Designing a minibinder against a gamma-butyrobetaine hydroxylase-like domain

The target is a bacterial gamma-butyrobetaine hydroxylase-like N-terminal domain-containing protein. Its site mixes exposed aromatic rings, small hydrophobic side chains, charged groups and stretches of backbone. The chemical problem is to cover the greasy parts while giving a partner to any polar group that loses its water. All structures and outcomes here come from computer prediction, and none from experiment.

Target sequence: MQAKSIQRTADGIQIEWQDGHLSVYTAEYLRRACPCAVCKEVPERVTTGFLPAADFSGRKIDILKATPVGWYALQFTFSDGHETGIYSYELLRGICLCAKCRSP

Starting binder, 94 residues: GDRIIVRLHVELRDGPNGRAAAHIQVIRLPSGRAVAWIVRSPDVSPEVRRVLREAARDLKRAARRARHSVEVRRKGISVRELRRVVREVIRALQ

The binder meets the target mainly through a sheet of strands. Each round changes the baseline, the best binder so far, which at first is this starting design.

1. Would swapping the baseline for a variant with Ala20→Trp, Gln25→Tyr and Ala36→Arg improve predicted binding? No, it is a large setback. In the binder's second strand, Gln25 rests against the target's Thr84 and Ala20 grazes its Trp71, while Ala36 in the third strand grazes the target's Ala37. The variant has no reliable docked position. Every replacement is bigger, so crowding is plausible, but no single change can be blamed.

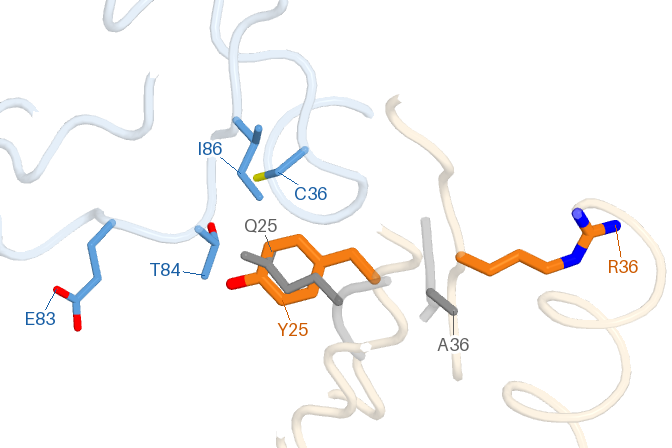
Gln25→Tyr and Ala36→Arg near target Cys36, Glu83, Thr84 and Ile86, with old side chains gray, new ones orange and target residues blue. The close-ups each come from a single predicted structure, whose polar contacts are dashed; the text follows the consensus of the predictions, so the two can differ.

2. Are Arg19→Asn, Leu29→Met and Arg33→Lys together expected to keep, gain or lose binding? They are likely to lose a great deal. The binder's loop residue Arg19 lies against target Trp71, its Leu29 covers target Val38, and its Arg33 forms a salt bridge with target Glu41. Afterwards the binder cannot be placed with confidence. Lysine keeps the charge and methionine the greasiness, but their shapes differ, and the loop change may matter too.

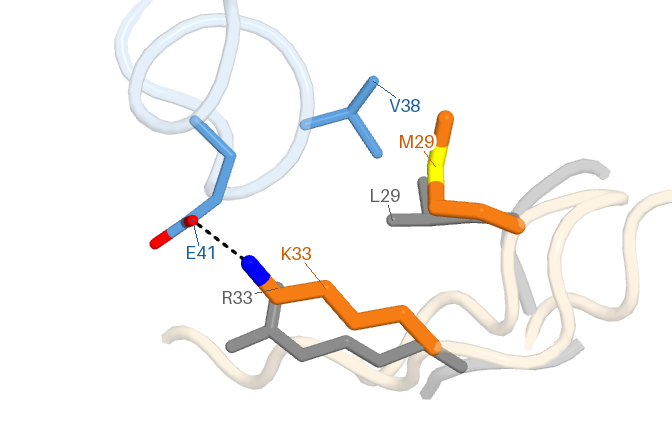
Arg33→Lys and Leu29→Met beside target Val38 and Glu41.

3. Does Val39→Ala disrupt association with the target? Yes, predicted association is weaker. From the binder's third strand, Val39 reaches the target's Tyr72 and Ile86, and with alanine no convincing complex emerges. Removing two methyl groups probably leaves this hydrophobic spot underfilled.

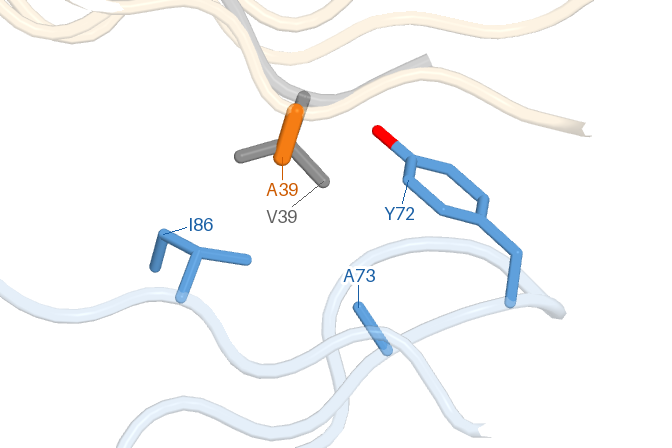
Val39→Ala beside target Tyr72, Ala73 and Ile86.

4. Does binding survive Glu71→Arg intact? Yes, it is predicted to stay about the same. This position in the binder's fourth strand makes no lasting contact with the target as either residue, which probably explains why a charge reversal is tolerated. The baseline keeps glutamate.

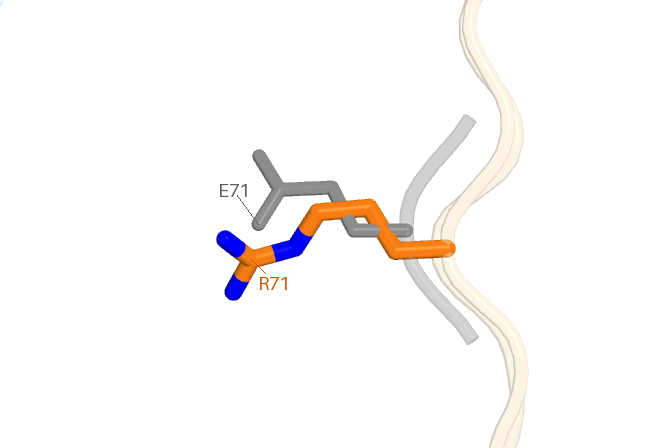
Glu71→Arg, with no target residue close enough to be drawn.

5. Is binding lost with Ala22→Lys, Ile27→Val and Val35→Ile? Yes, predicted binding declines sharply. On the binder's strands, Ala22 only brushes target Tyr72, Ile27 spans target Val38 and Thr84, and Val35 meets target Ala37 and Glu41. The variant's placement is uncertain. Shortening one branched side chain and lengthening another may spoil a close fit, though the new lysine could equally be responsible.

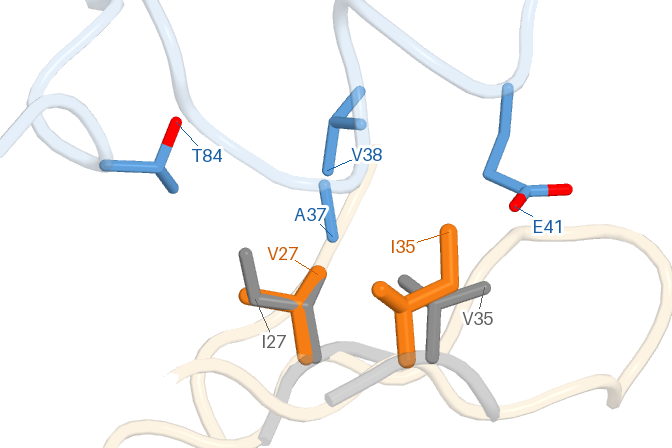
Val35→Ile and Ile27→Val near target Ala37, Val38, Glu41 and Thr84, with the variant laid onto the earlier design's pose.

6. With Arg19→Phe, Arg33→Ile and Arg40→Ile, does the binder hold the target any differently? Yes, its modelled hold is far weaker. The binder gives up the arginine beside target Trp71, the one paired with target Glu41, and a third-strand arginine that skims target Tyr72. No dependable complex results. Isoleucine cannot make a salt bridge, so position 33 is a reasonable suspect, though it is not tested alone.

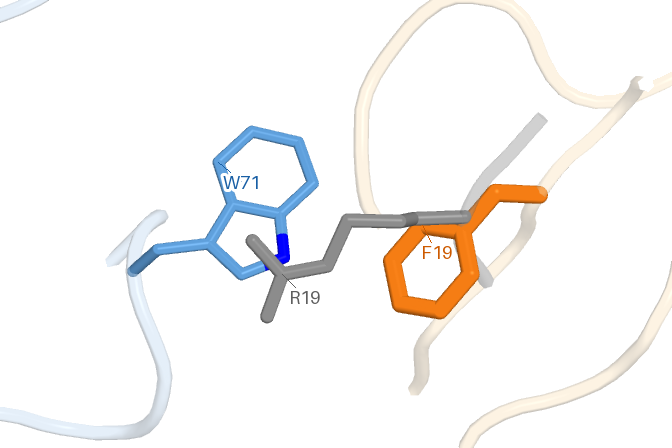
Arg19→Phe beside target Trp71.

7. Would a variant with Arg7→Ser, Ala22→Trp and Arg40→Ile improve on the baseline? No, it is a predicted setback. All three are marginal strand positions: the binder's Arg7 just reaches target Gln75, and its Ala22 and Arg40 just reach target Tyr72. The variant nevertheless has no well-defined docking, and such faint contacts do not explain why.

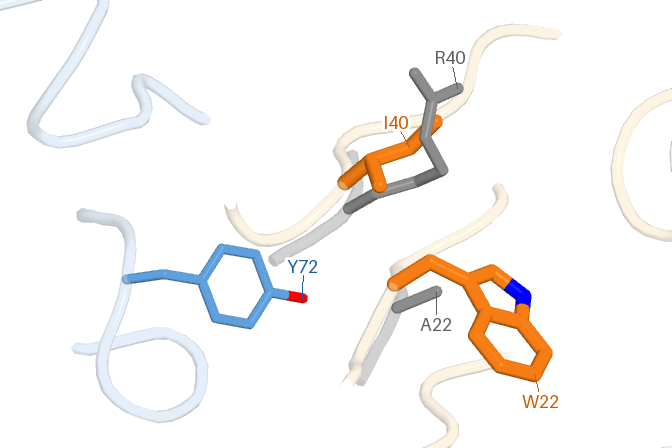
Ala22→Trp and Arg40→Ile near target Tyr72.

8. Are Arg19→Pro, Trp37→Asp and Gly76→Arg expected to keep, gain or lose binding? They are likely to gain a great deal. The binder's Trp37, in the third strand, lies across target Pro35, Cys36, Gly85 and Ile86. The smaller aspartate sits against target Cys36 and Ala37 and hydrogen-bonds to that alanine's backbone. Target Ala37 begins a helix, where a free backbone NH would suit a carboxylate. In the binder's loops, Pro19 retains the contact with target Trp71, and position 76 stays clear of the target. This round cannot divide the credit, and all three changes enter the new baseline.

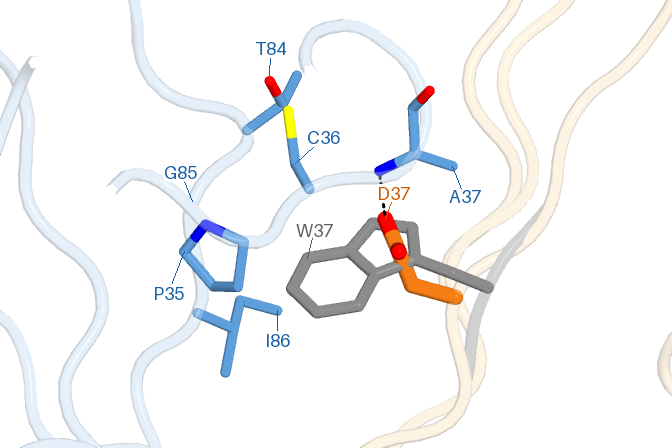
Trp37→Asp among target Pro35, Cys36, Ala37, Thr84, Gly85 and Ile86.

9. Does Leu29→Tyr disrupt association? Yes, it is weakened in the prediction. In this baseline, the binder's Leu29 fits against target Val38 and Glu41, whereas tyrosine makes only glancing contact with Val38. A long, flat ring seems less able than branched leucine to settle against this helix.

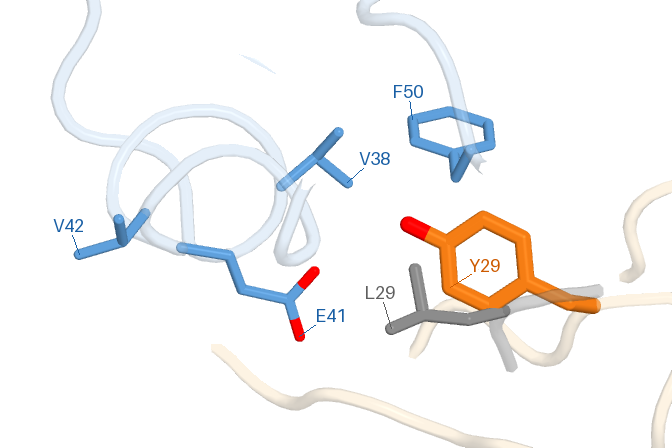
Leu29→Tyr near target Val38, Glu41, Val42 and Phe50.

10. Does binding survive Asp37→Phe intact? No, it is predicted to weaken greatly. The binder's aspartate touches target Cys36 and Ala37 and bonds to the backbone there, while the phenylalanine variant cannot be docked reliably. The ring adds bulk and cannot accept that hydrogen bond, and either could hurt.

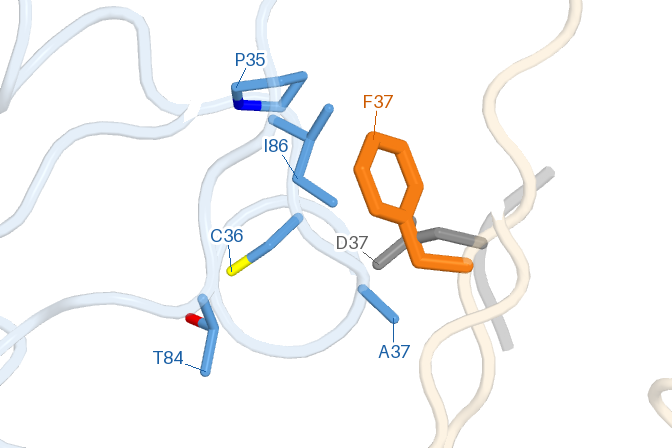
Asp37→Phe near target Pro35, Cys36, Ala37, Thr84 and Ile86.

11. Is binding lost with Asp37→Ser, Val39→Ala and Arg74→Glu? Yes, computed binding falls steeply. The binder's Ser37 still touches target Cys36 and Ala37, but the hydrogen bond is gone. Its Ala39 keeps target Ile86 and loses Tyr72, and position 74, in the fourth strand, stays off the interface. Since Val39→Ala is harmful alone in round 3, serine's share of the loss is uncertain.

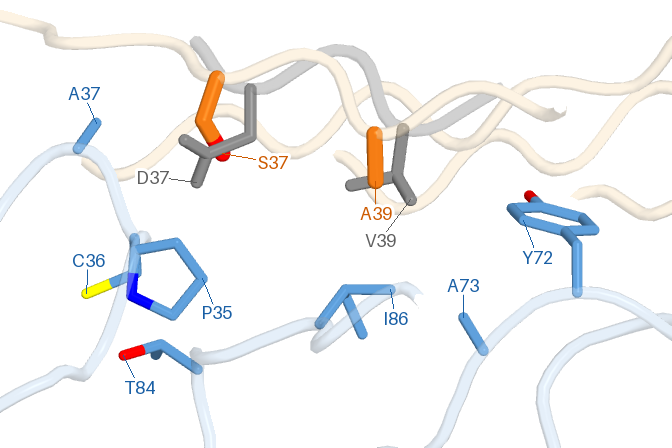
Asp37→Ser and Val39→Ala near target Cys36, Ala37, Tyr72 and Ile86.

12. With Val39→Trp, does the binder hold on any differently? Yes, it is predicted to lose much of its hold. Tryptophan keeps target Tyr72 but trades Ile86 for Ser88. The binder's His23 loses its contact with target Val69 and its backbone hydrogen bond to Tyr72, and binder Ser41 leaves target Trp71. A different hydrogen bond from His23 to Tyr72 and a contact from binder His9 to Val69 do not compensate. The ring appears to push its neighbors out of place, so with alanine also disfavored, this spot seems sized for valine.

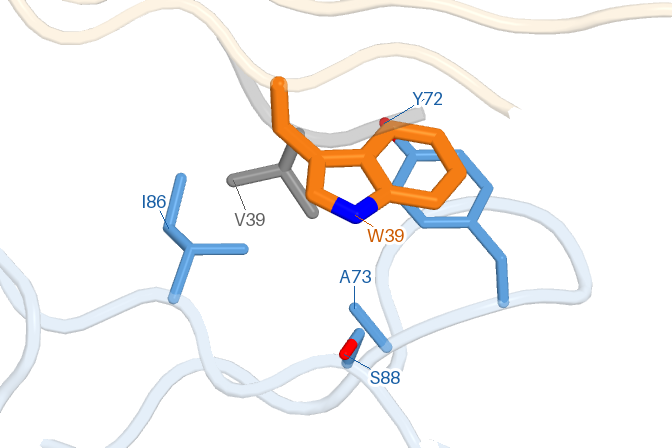
Val39→Trp beside target Tyr72, Ala73, Ile86 and Ser88.

13. Would swapping the baseline for the Asp37→Trp variant improve binding? No, it is a large predicted setback. Restoring the starting residue removes the group that bonds to target Ala37, and the complex becomes uncertain. Because the binder's Pro19 and Arg76 remain, this comparison isolates position 37 and suggests that aspartate supplies much of the gain in round 8.

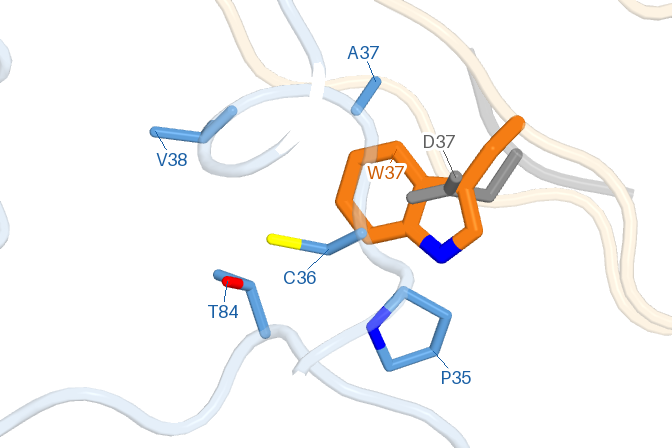
Asp37→Trp near target Pro35, Cys36, Ala37, Val38 and Thr84.

14. Is Ala36→Asp expected to keep, gain or lose binding? It is likely to keep it. Both side chains merely skirt target Ala37. Neighboring residues in a strand point opposite ways, so the binder's position 36 probably faces away from the backbone group that its Asp37 reaches. Alanine stays in the baseline.

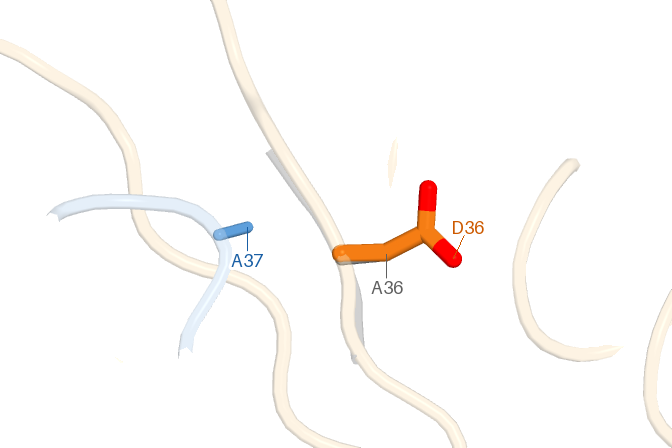
Ala36→Asp near target Ala37.

15. Does Arg40→Asp disrupt association? No, predicted association is essentially unaffected. Either residue only brushes target Tyr72, and the binder's Val39 gains a backbone hydrogen bond to that tyrosine without a clear benefit. Charge seems to matter little here, and the change is not kept.

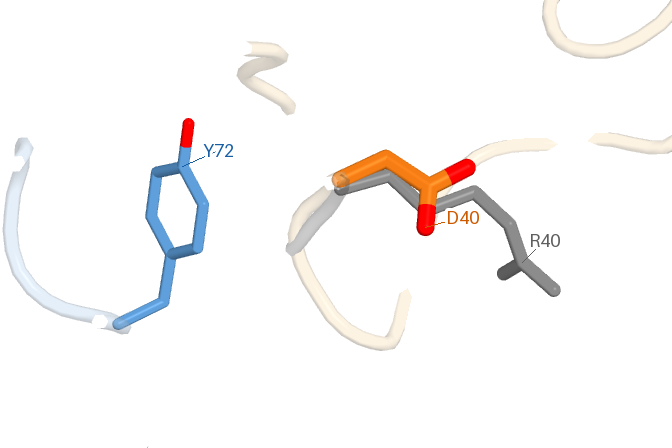
Arg40→Asp near target Tyr72.

16. Does binding survive Arg3→Lys, Pro19→Phe and Ala22→Pro intact? No, modelled binding weakens severely. In the binder's first strand, Lys3 newly reaches target Phe50 and Ile5 meets target Glu83. Binder Ala21 and Val39 gain backbone hydrogen bonds to target Tyr72, which position 22 still only grazes. However, binder residues 19 and 11 both lose target Trp71, while binder His9 loses its hydrogen bond to Tyr72 and Ala21 its packing against it. Proline may distort the second strand, or phenylalanine may reshape the loop, and the round cannot separate these possibilities.

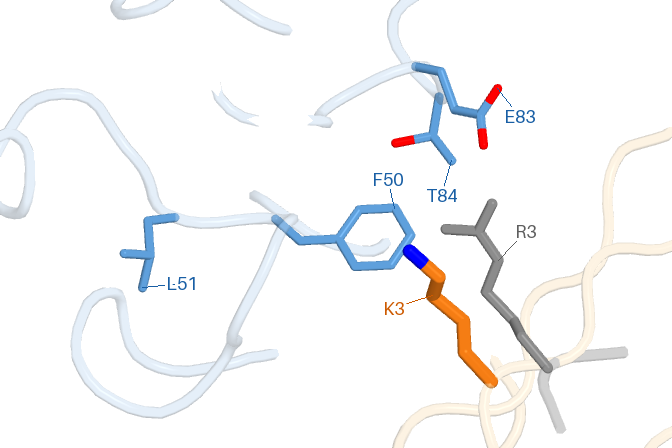
Arg3→Lys near target Phe50, Leu51, Glu83 and Thr84.

17. Is binding lost with Arg3→Thr, Ile27→Ala and Ser41→Gly? Yes, it is expected to decline. The binder's position 3 has no stable contact before or after. Its Ala27 loses target Thr84 and scarcely reaches Val38, while Gly41, in a loop, loses target Trp71 and scarcely reaches Tyr72. Thinner packing at both ends of the site is the likely cause, in unknown proportions.

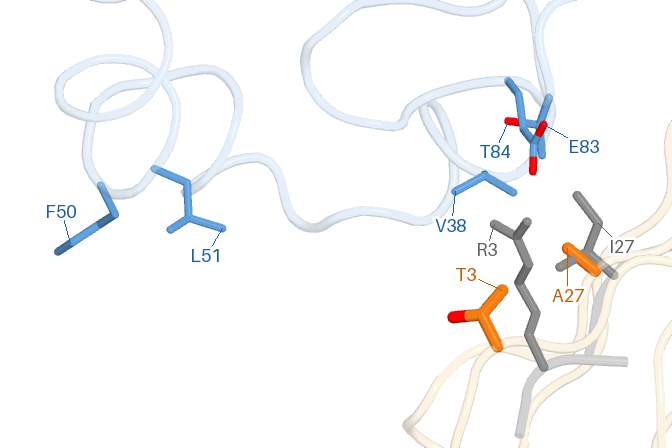
Ile27→Ala and Arg3→Thr near target Val38, Phe50, Leu51, Glu83 and Thr84.

18. With Arg40→Tyr, does the binder hold on any differently? Yes, it is predicted to hold on better. Tyrosine, like arginine, makes only faint contact with target Tyr72, so the contacts do not explain the gain. Tyrosine favors strands and might steady this part of the binder. The change joins the baseline.

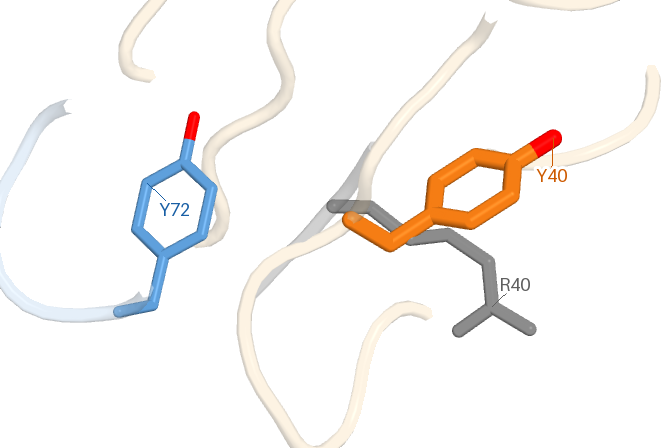
Arg40→Tyr near target Tyr72.

The best design carries Arg19→Pro, Trp37→Asp, Arg40→Tyr and Gly76→Arg. Its interface is confidently modelled, and its predicted binding is far better than that of the starting design.

Final sequence: GDRIIVRLHVELRDGPNGPAAAHIQVIRLPSGRAVADIVYSPDVSPEVRRVLREAARDLKRAARRARHSVEVRRKRISVRELRRVVREVIRALQ

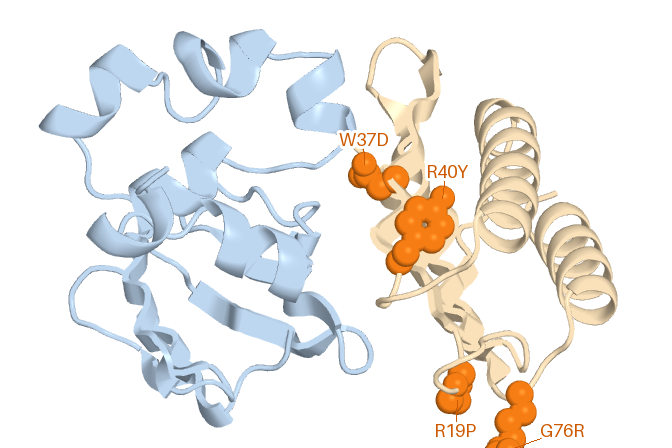
The whole final complex, with the target pale blue, the binder pale orange and side chains that differ from the start as orange spheres.

The predictions favor a binder whose sheet fits both the target's helix and its aromatic patch. The clearest preferences are aspartate at binder position 37, hydrogen-bonded to the backbone of target Ala37, and valine at 39, against target Tyr72 and Ile86. Leucine suits position 29 beside target Val38, and tyrosine helps at 40 for reasons that remain unclear.

Other positions are supported by contacts and combined changes only. The binder's branched Ile27 and Val35 cover the helix around target Val38, and its Arg33 pairs with target Glu41. Its Gln25 bonds to the backbone of target Thr84, while His9, Glu11, Ala21, His23 and Ser41 surround the target's Trp71 and Tyr72. The predictions argue against aromatic rings at binder positions 29, 37 and 39, against shrinking Val39, and against combinations that trim or loosen the contacts around the two target rings.